Engineer: The binder covers a surface of loops, edged by helix and strand residues, on a DUF4440 domain-containing protein from Enterobacterales.

The target is: MNLPLQLEDTLFTAMKNSDVAALTALIADDLLFINHAGQRVTKAQDIGLHSSGAITIQAIERESFESRQDEHCIIIDTCVVITGTYAGEPLNGRFHHFRTWVKRHGDWQVLGLKTTLL

The starting 87-residue minibinder is: MSYRLTPRERRKLIRELRALAREIMLRKGFVAAVEAVRLARRFVRELEAGSGEVSEEAIREALRNAPEEEREAIREVAEVVRRVAAE

Predicted complex (target, then binder):
Amino acid sequence: MNLPLQLEDTLFTAMKNSDVAALTALIADDLLFINHAGQRVTKAQDIGLHSSGAITIQAIERESFESRQDEHCIIIDTCVVITGTYAGEPLNGRFHHFRTWVKRHGDWQVLGLKTTLL
Amino acid sequence: MSYRLTPRERRKLIRELRALAREIMLRKGFVAAVEAVRLARRFVRELEAGSGEVSEEAIREALRNAPEEEREAIREVAEVVRRVAAE
Repeated sequence: MNLPLQLEDTLFTAMKNSDVAALTALIADDLLFINHAGQRVTKAQDIGLHSSGAITIQAIERESFESRQDEHCIIIDTCVVITGTYAGEPLNGRFHHFRTWVKRHGDWQVLGLKTTLL
Repeated sequence: MSYRLTPRERRKLIRELRALAREIMLRKGFVAAVEAVRLARRFVRELEAGSGEVSEEAIREALRNAPEEEREAIREVAEVVRRVAAE
């Protein structure tokens, strides 16, 4: 059983469903996220894109996947193609995600994320 | 107040606003361009439905109501409108 891939699939499912409750549980309150434009993004801002409907995700197609795992830390290096909408405009973009999951109090949460537009 | 457009200007504005909407979401990031993309798409919808004009009040309202970080993107929409309508 591949825990890193399972966590990523759980996150992608929550994103595709705009599942705010699941996203809130999966993302650490102290998230450190730098987006593809170099902006610092808080957990509230990120979830707010989903809860407001400013972003919708139709598909996330994984092109590559690599991980490193320790007892309390999982690092993900993945390239994905994301299809959806942004502010009503069709979105189709190829992104590199460098994501850090940490295990806290028995739960895995995203603590770090850097995205890059390819 | 409104920018009144010839049929040629209307077609040009539709094309340019669509291109801008796609480009600025990627250049400005997803958190800094929401209202600008919404405004551009509103104008495209109105023009495609037969409007011969674009509301300057809609631009001013978007600027008043937007977070500071979104204002530059909204000004880019306004610049396209003003440039095309100056013909």

How do they meet?

Analyst: The binder's first two helices lie against the target's Y86–L91 loop and nearby hydrophobic residues, including L49, I55 and F95. All structures and outcomes here are computed predictions, untested by experiment.

Engineer: With mutations always on the binder, what does A21E/F30Y do?

Analyst: A21 in helix 1 touches target E89, while F30 in helix 2 nestles among target H36, I55, Y86, L91 and F95. The pair is predicted to diminish binding greatly. No reliable pose emerges, and either the added charge or the hydroxyl could be responsible.

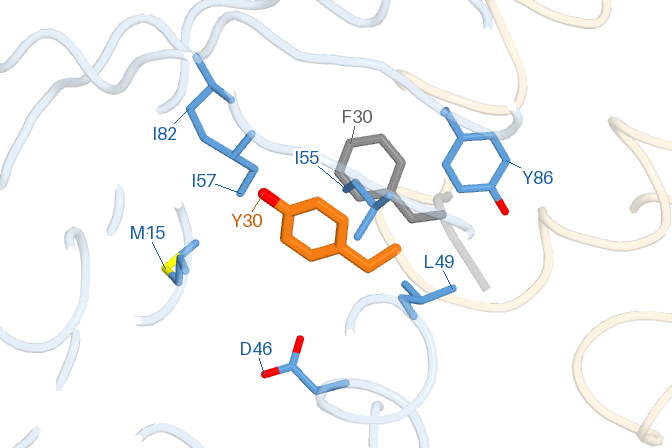
F30Y near target L49, I55 and Y86, with the old side chain gray, the new one orange and target residues blue. In every panel, a dashed line is a polar contact in that particular model; the discussion ignores those that don't recur across predictions.

Engineer: And M25Y/F30Y?

Analyst: Along with F30, this changes M25 in helix 1, which rests on target Y86 and E89. Predicted binding diminishes sharply, with no dependable pose. F30Y's hydroxyl may suit its hydrophobic surroundings poorly, though neither mutant isolates it.

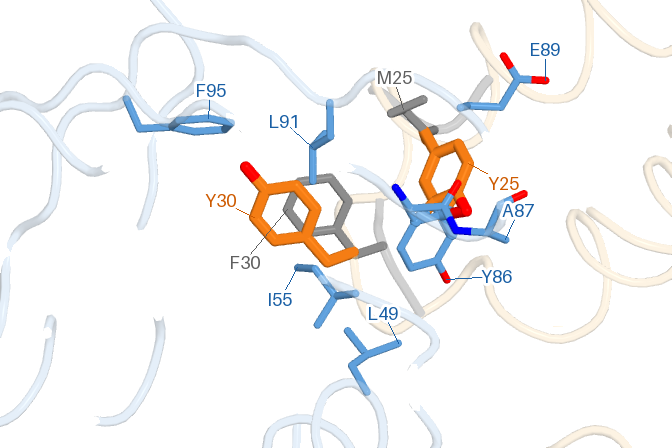
M25Y/F30Y with target Y86, E89, L91 and F95.

Engineer: What about R27M/A33S?

Analyst: Binder R27 grazes target A37; A33 lies against target Y86 and makes a backbone hydrogen bond to it. This mutant is predicted to diminish binding. S33 keeps the packing without the bond, while binder V31 gains target Q45. The lost bond may matter, as may the lost charge.

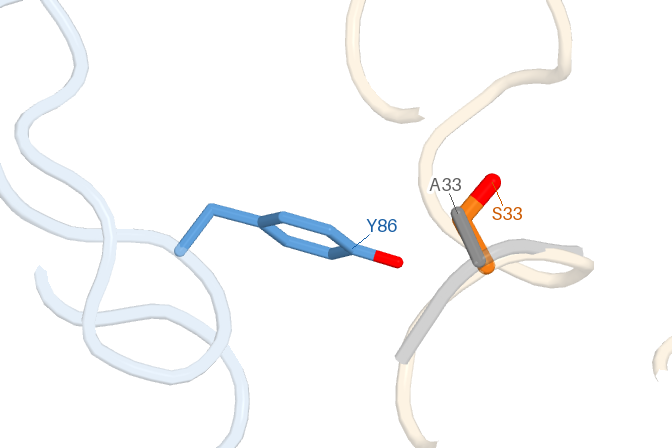
A33S beside target Y86.

Engineer: What does A21E do alone?

Analyst: Replacing the alanine against target E89 is predicted to diminish binding severely. The placement becomes uncertain, plausibly because the two glutamates repel. This mutation could therefore account for the first result without F30Y.

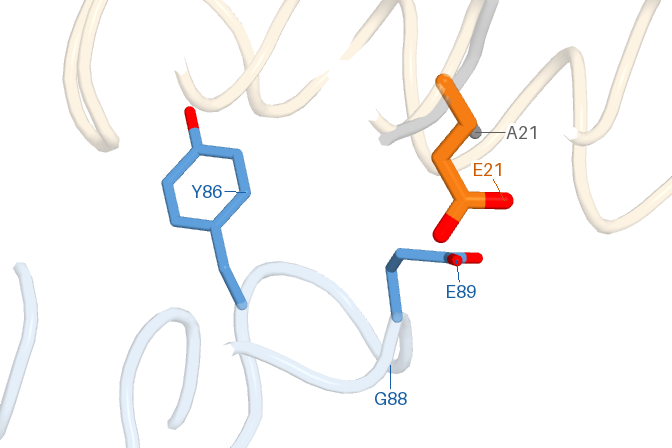
A21E overlaid on the earlier pose, near target Y86, G88 and E89.

Engineer: How does K28T fare?

Analyst: K28, ending helix 1, makes a backbone hydrogen bond to target Q39. Threonine is predicted to diminish binding greatly, leaving no trustworthy pose. Its branching next to the backbone may disturb the helix end.

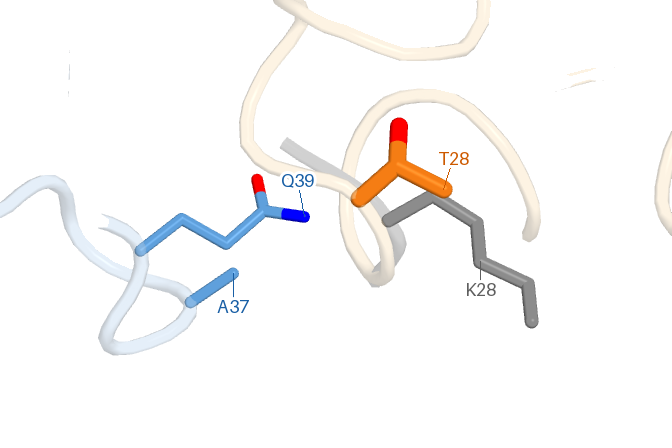
K28T with target A37 and Q39.

Engineer: And K28Y?

Analyst: This replaces the same lysine at target Q39 and is predicted to boost binding, becoming the running best. The backbone bond persists, while binder F30 gains target L49 and V31 gains target Q45. Tyrosine may help indirectly, by settling helix 2.

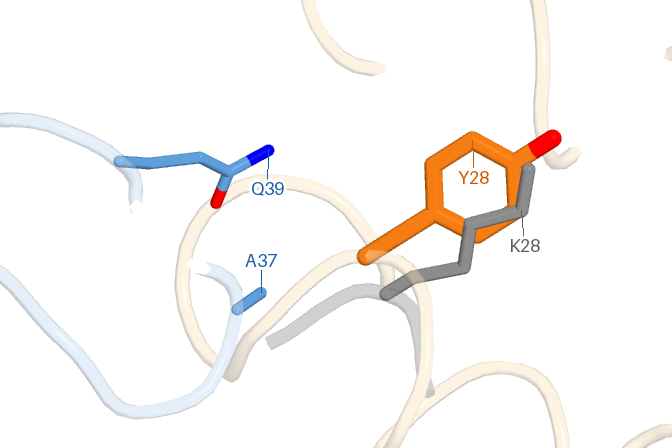
K28Y with target A37 and Q39.

Engineer: On that background, what about V37I/R41H?

Analyst: In helix 2, V37 touches target Y86 and A87, while R41 hydrogen-bonds to target G88's backbone and forms a salt bridge with E89. The pair is predicted to diminish binding. I37 keeps its partners; H41 hydrogen-bonds to E89 but loses the bridge and the G88 bond, a likely cost.

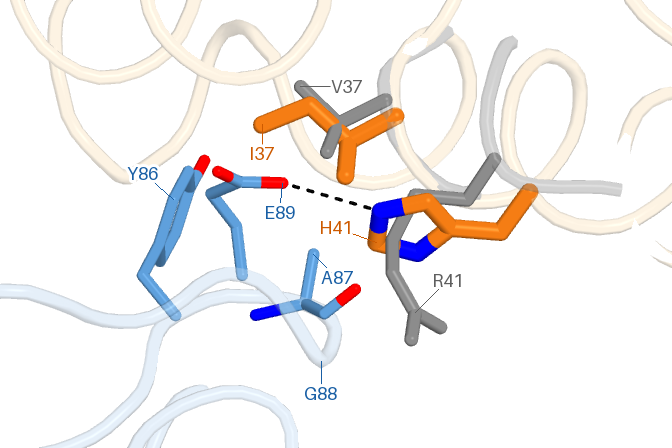
V37I/R41H with target Y86, A87, G88 and E89.

Engineer: What happens with R38D/E69D?

Analyst: Binder R38 brushes target A54 and A87, and E69 in helix 4 brushes target Q45. Predicted binding diminishes greatly. D38 no longer reaches A54, and binder F30 loses target L49, but such small changes hardly explain the drop.

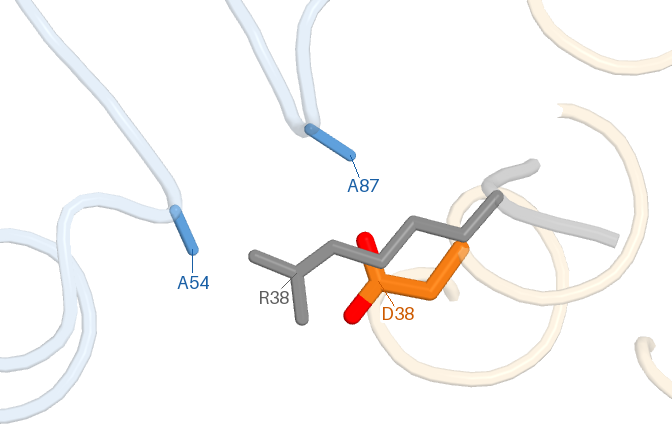
R38D near target A54 and A87.

Engineer: And M25V/F30L?

Analyst: M25 now touches target Y86 and L91, with a backbone bond to H36, and F30 occupies its hydrophobic patch. Predicted binding is about unchanged, so the running best stays. Both replacements keep their backbone bonds but pack only against Y86. Binder A33 loses that tyrosine, while R38 gains target A87, perhaps compensating.

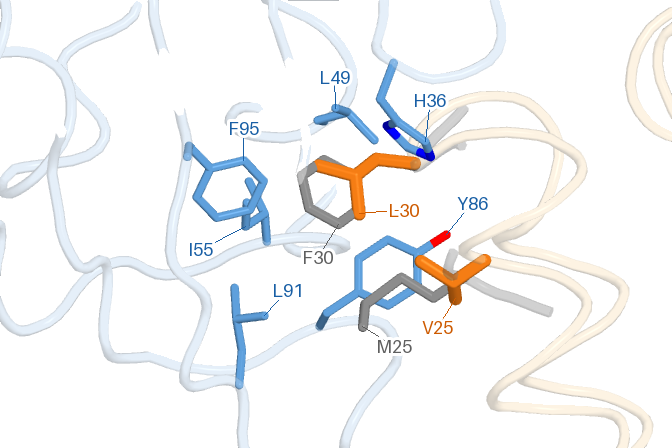
M25V/F30L with target H36, Y86, L91 and F95.

Engineer: What does G29H/A33Y do?

Analyst: G29, in the turn between the helices, skims target N35, H36, A37, Q39 and Y86; A33 rests on Y86. The mutant is predicted to diminish binding sharply, and no clear pose results. Either ring may be too bulky.

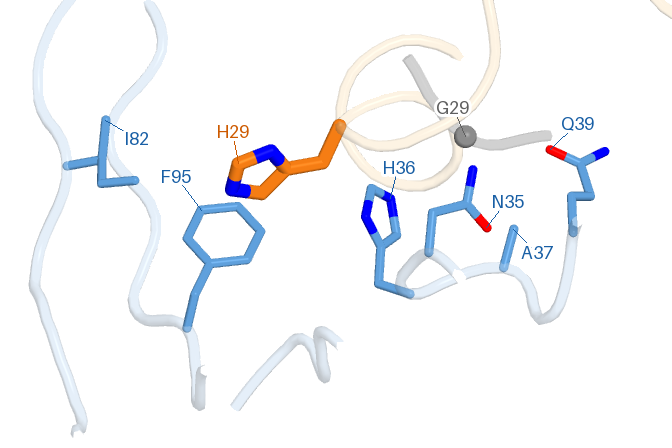
G29H overlaid on the earlier pose, near target N35, H36, A37 and Q39.

Engineer: How about V37F?

Analyst: Changing this valine against target Y86 and A87 is predicted to diminish binding. F37 trades A87 for E89, binder A33 loses Y86, and R41 loses its hold on target G88. The ring probably displaces its neighbours.

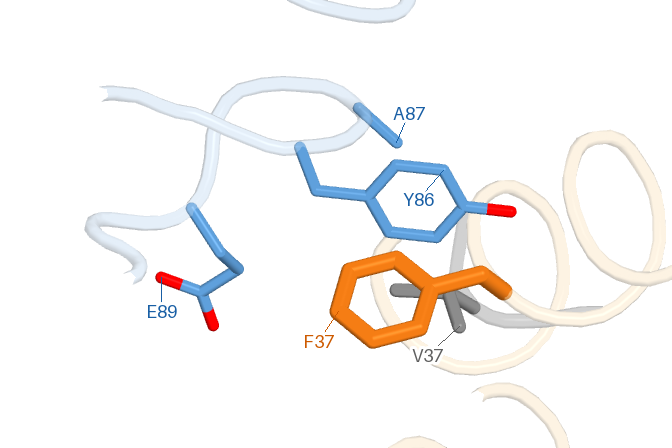
V37F with target Y86, A87 and E89.

Engineer: And G29Y?

Analyst: Here only the glycine beside target N35–A37 changes, and predicted binding diminishes greatly. No reliable placement remains, suggesting that the turn needs glycine's small size or backbone flexibility.

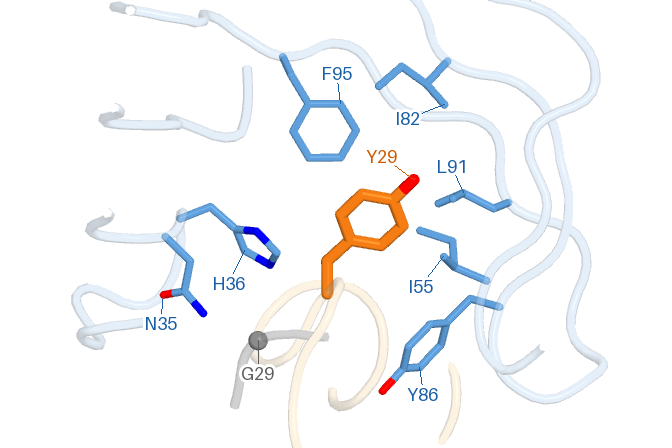
G29Y overlaid on the earlier pose, near target N35, H36, Y86 and F95.

Engineer: What comes of F30P/V31Y?

Analyst: F30 fills the hydrophobic patch, and V31 meets target V41, Q45 and L49. Together the mutations are predicted to diminish binding severely. Y31 adds target N35 and a hydrogen bond to D46, while P30 retains only L49 and Y86. Since leucine also sheds contacts, proline's rigidity or tyrosine's bulk seems a likelier cause than lost packing alone.

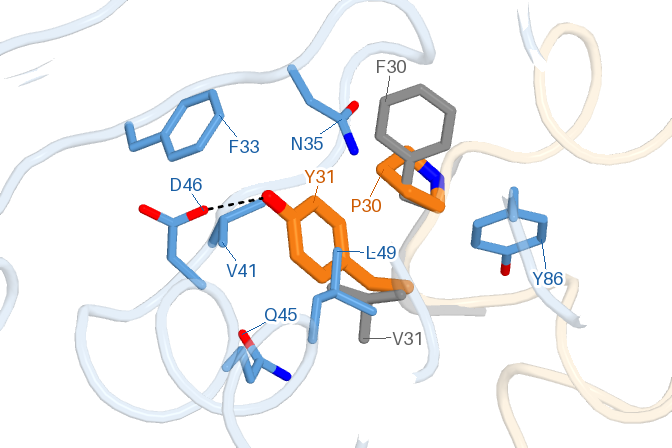
F30P/V31Y with target N35, D46, L49 and Y86.

Engineer: What about G29D/R41H?

Analyst: G29 borders target N35–A37, and R41 holds target G88 and E89. This pair is predicted to diminish binding greatly, leaving the pose unresolved. That fits a need for glycine, although R41H may contribute.

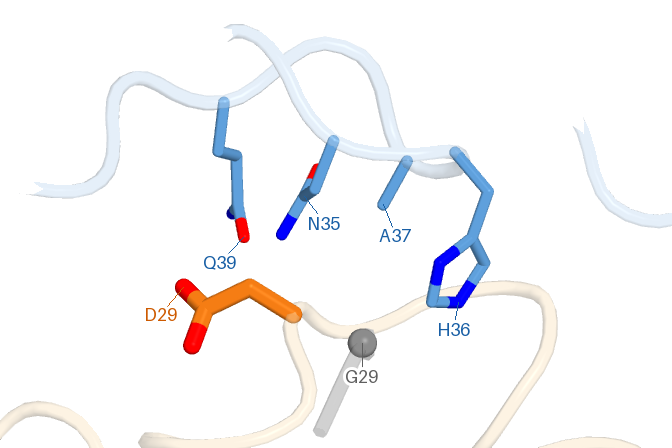
G29D near target N35, H36, A37 and Q39.

Engineer: And M25V/V34A?

Analyst: M25 lies on target Y86 and L91, and V34 in helix 2 on target A54 and Y86. Predicted binding diminishes. V25 loses L91, A34 keeps only its backbone bond to Y86, and binder F30 and A33 lose packing, despite a new R41 bond to Y86's backbone. Alanine may leave a gap, though its effect is not isolated.

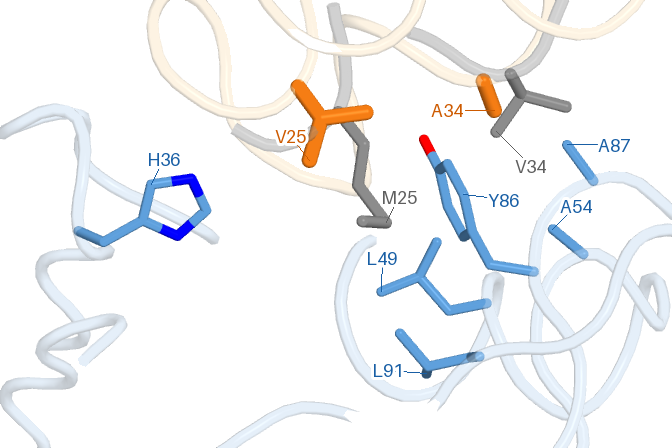
M25V/V34A with target A54, Y86 and L91.

Engineer: How does M25Y/R45E do?

Analyst: M25 has those same partners, while R45 in helix 2 has no lasting target contact. The pair is predicted to boost binding and joins the running best. Y25 preserves methionine's contacts and adds a hydrogen bond to target N92's backbone. That plausibly helps, but so might the charge reversal.

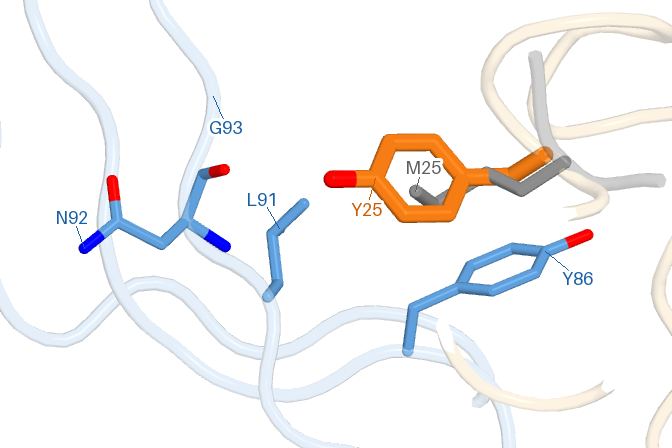
M25Y with target Y86, L91 and N92.

Engineer: What about Y28R/E70Q?

Analyst: Y28 makes the backbone bond to target Q39; E70 in helix 4 has no persistent target partner. These mutations are predicted to boost binding and are carried forward. R28 keeps the bond, Q70 remains unengaged, and binder Y25 now bonds to target P90's backbone. The benefit may be indirect or electrostatic, since both changes make the binder more positive.

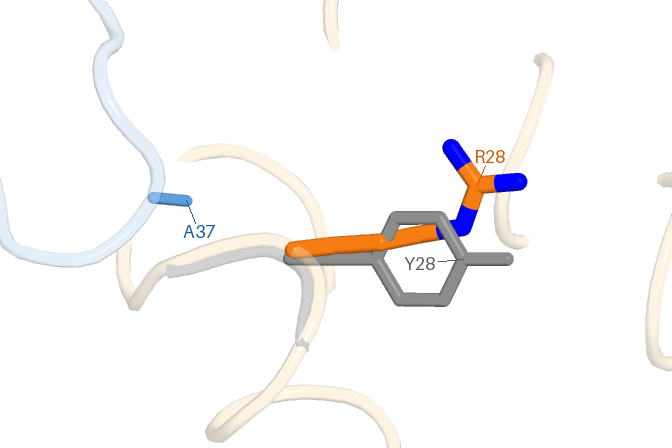
Y28R beside target A37.

Engineer: And A21Y/R28Q?

Analyst: A21 still touches target E89, and R28 bonds to target Q39. The mutant is predicted to diminish binding sharply, with no convincing pose. Tyrosine may crowd E89, though glutamine's share is unknown.

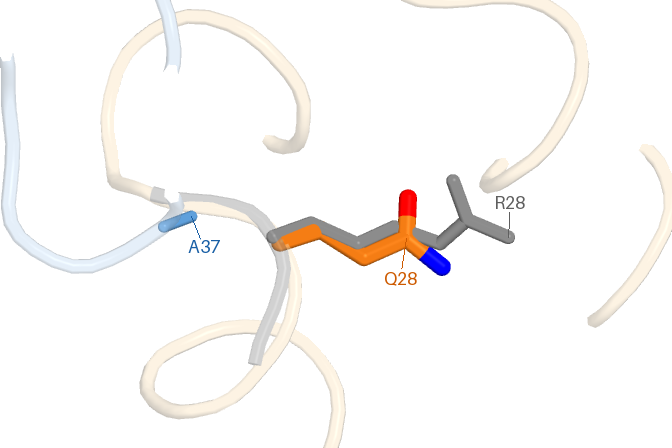
R28Q beside target A37.

Engineer: Which design is best overall?

Analyst: The one carrying M25Y/K28R/R45E/E70Q, which together are predicted to boost binding greatly over the start.

Its sequence is: MSYRLTPRERRKLIRELRALAREIYLRRGFVAAVEAVRLARRFVEELEAGSGEVSEEAIREALRNAPEEQREAIREVAEVVRRVAAE

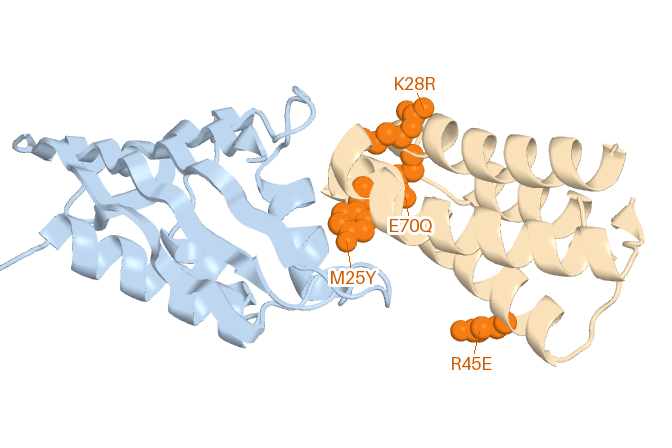
The final complex, with the target pale blue, the binder pale orange and side chains differing from the start as orange spheres.

Engineer: What does this target want from a binder?

Analyst: The predictions favor surrounding target Y86 with binder Y25, F30, A33, V34 and V37. Tyrosine at 25 offers both packing and a bond to the target backbone. Position 30 suits a nonpolar residue, with leucine tolerated alongside M25V. Alanine suits 33, and valine suits 31, 34 and 37. Arginine at 41 engages target G88 and E89, while arginine or tyrosine at 28 preserves the backbone bond to target Q39.

They also favor keeping alanine at 21 and glycine at 29. The clearest things to avoid are an acid at 21, threonine at 28, and large rings at 29 or 37. Paired mutants also cast doubt on tyrosine or proline at 30, aspartate at 38 and histidine at 41.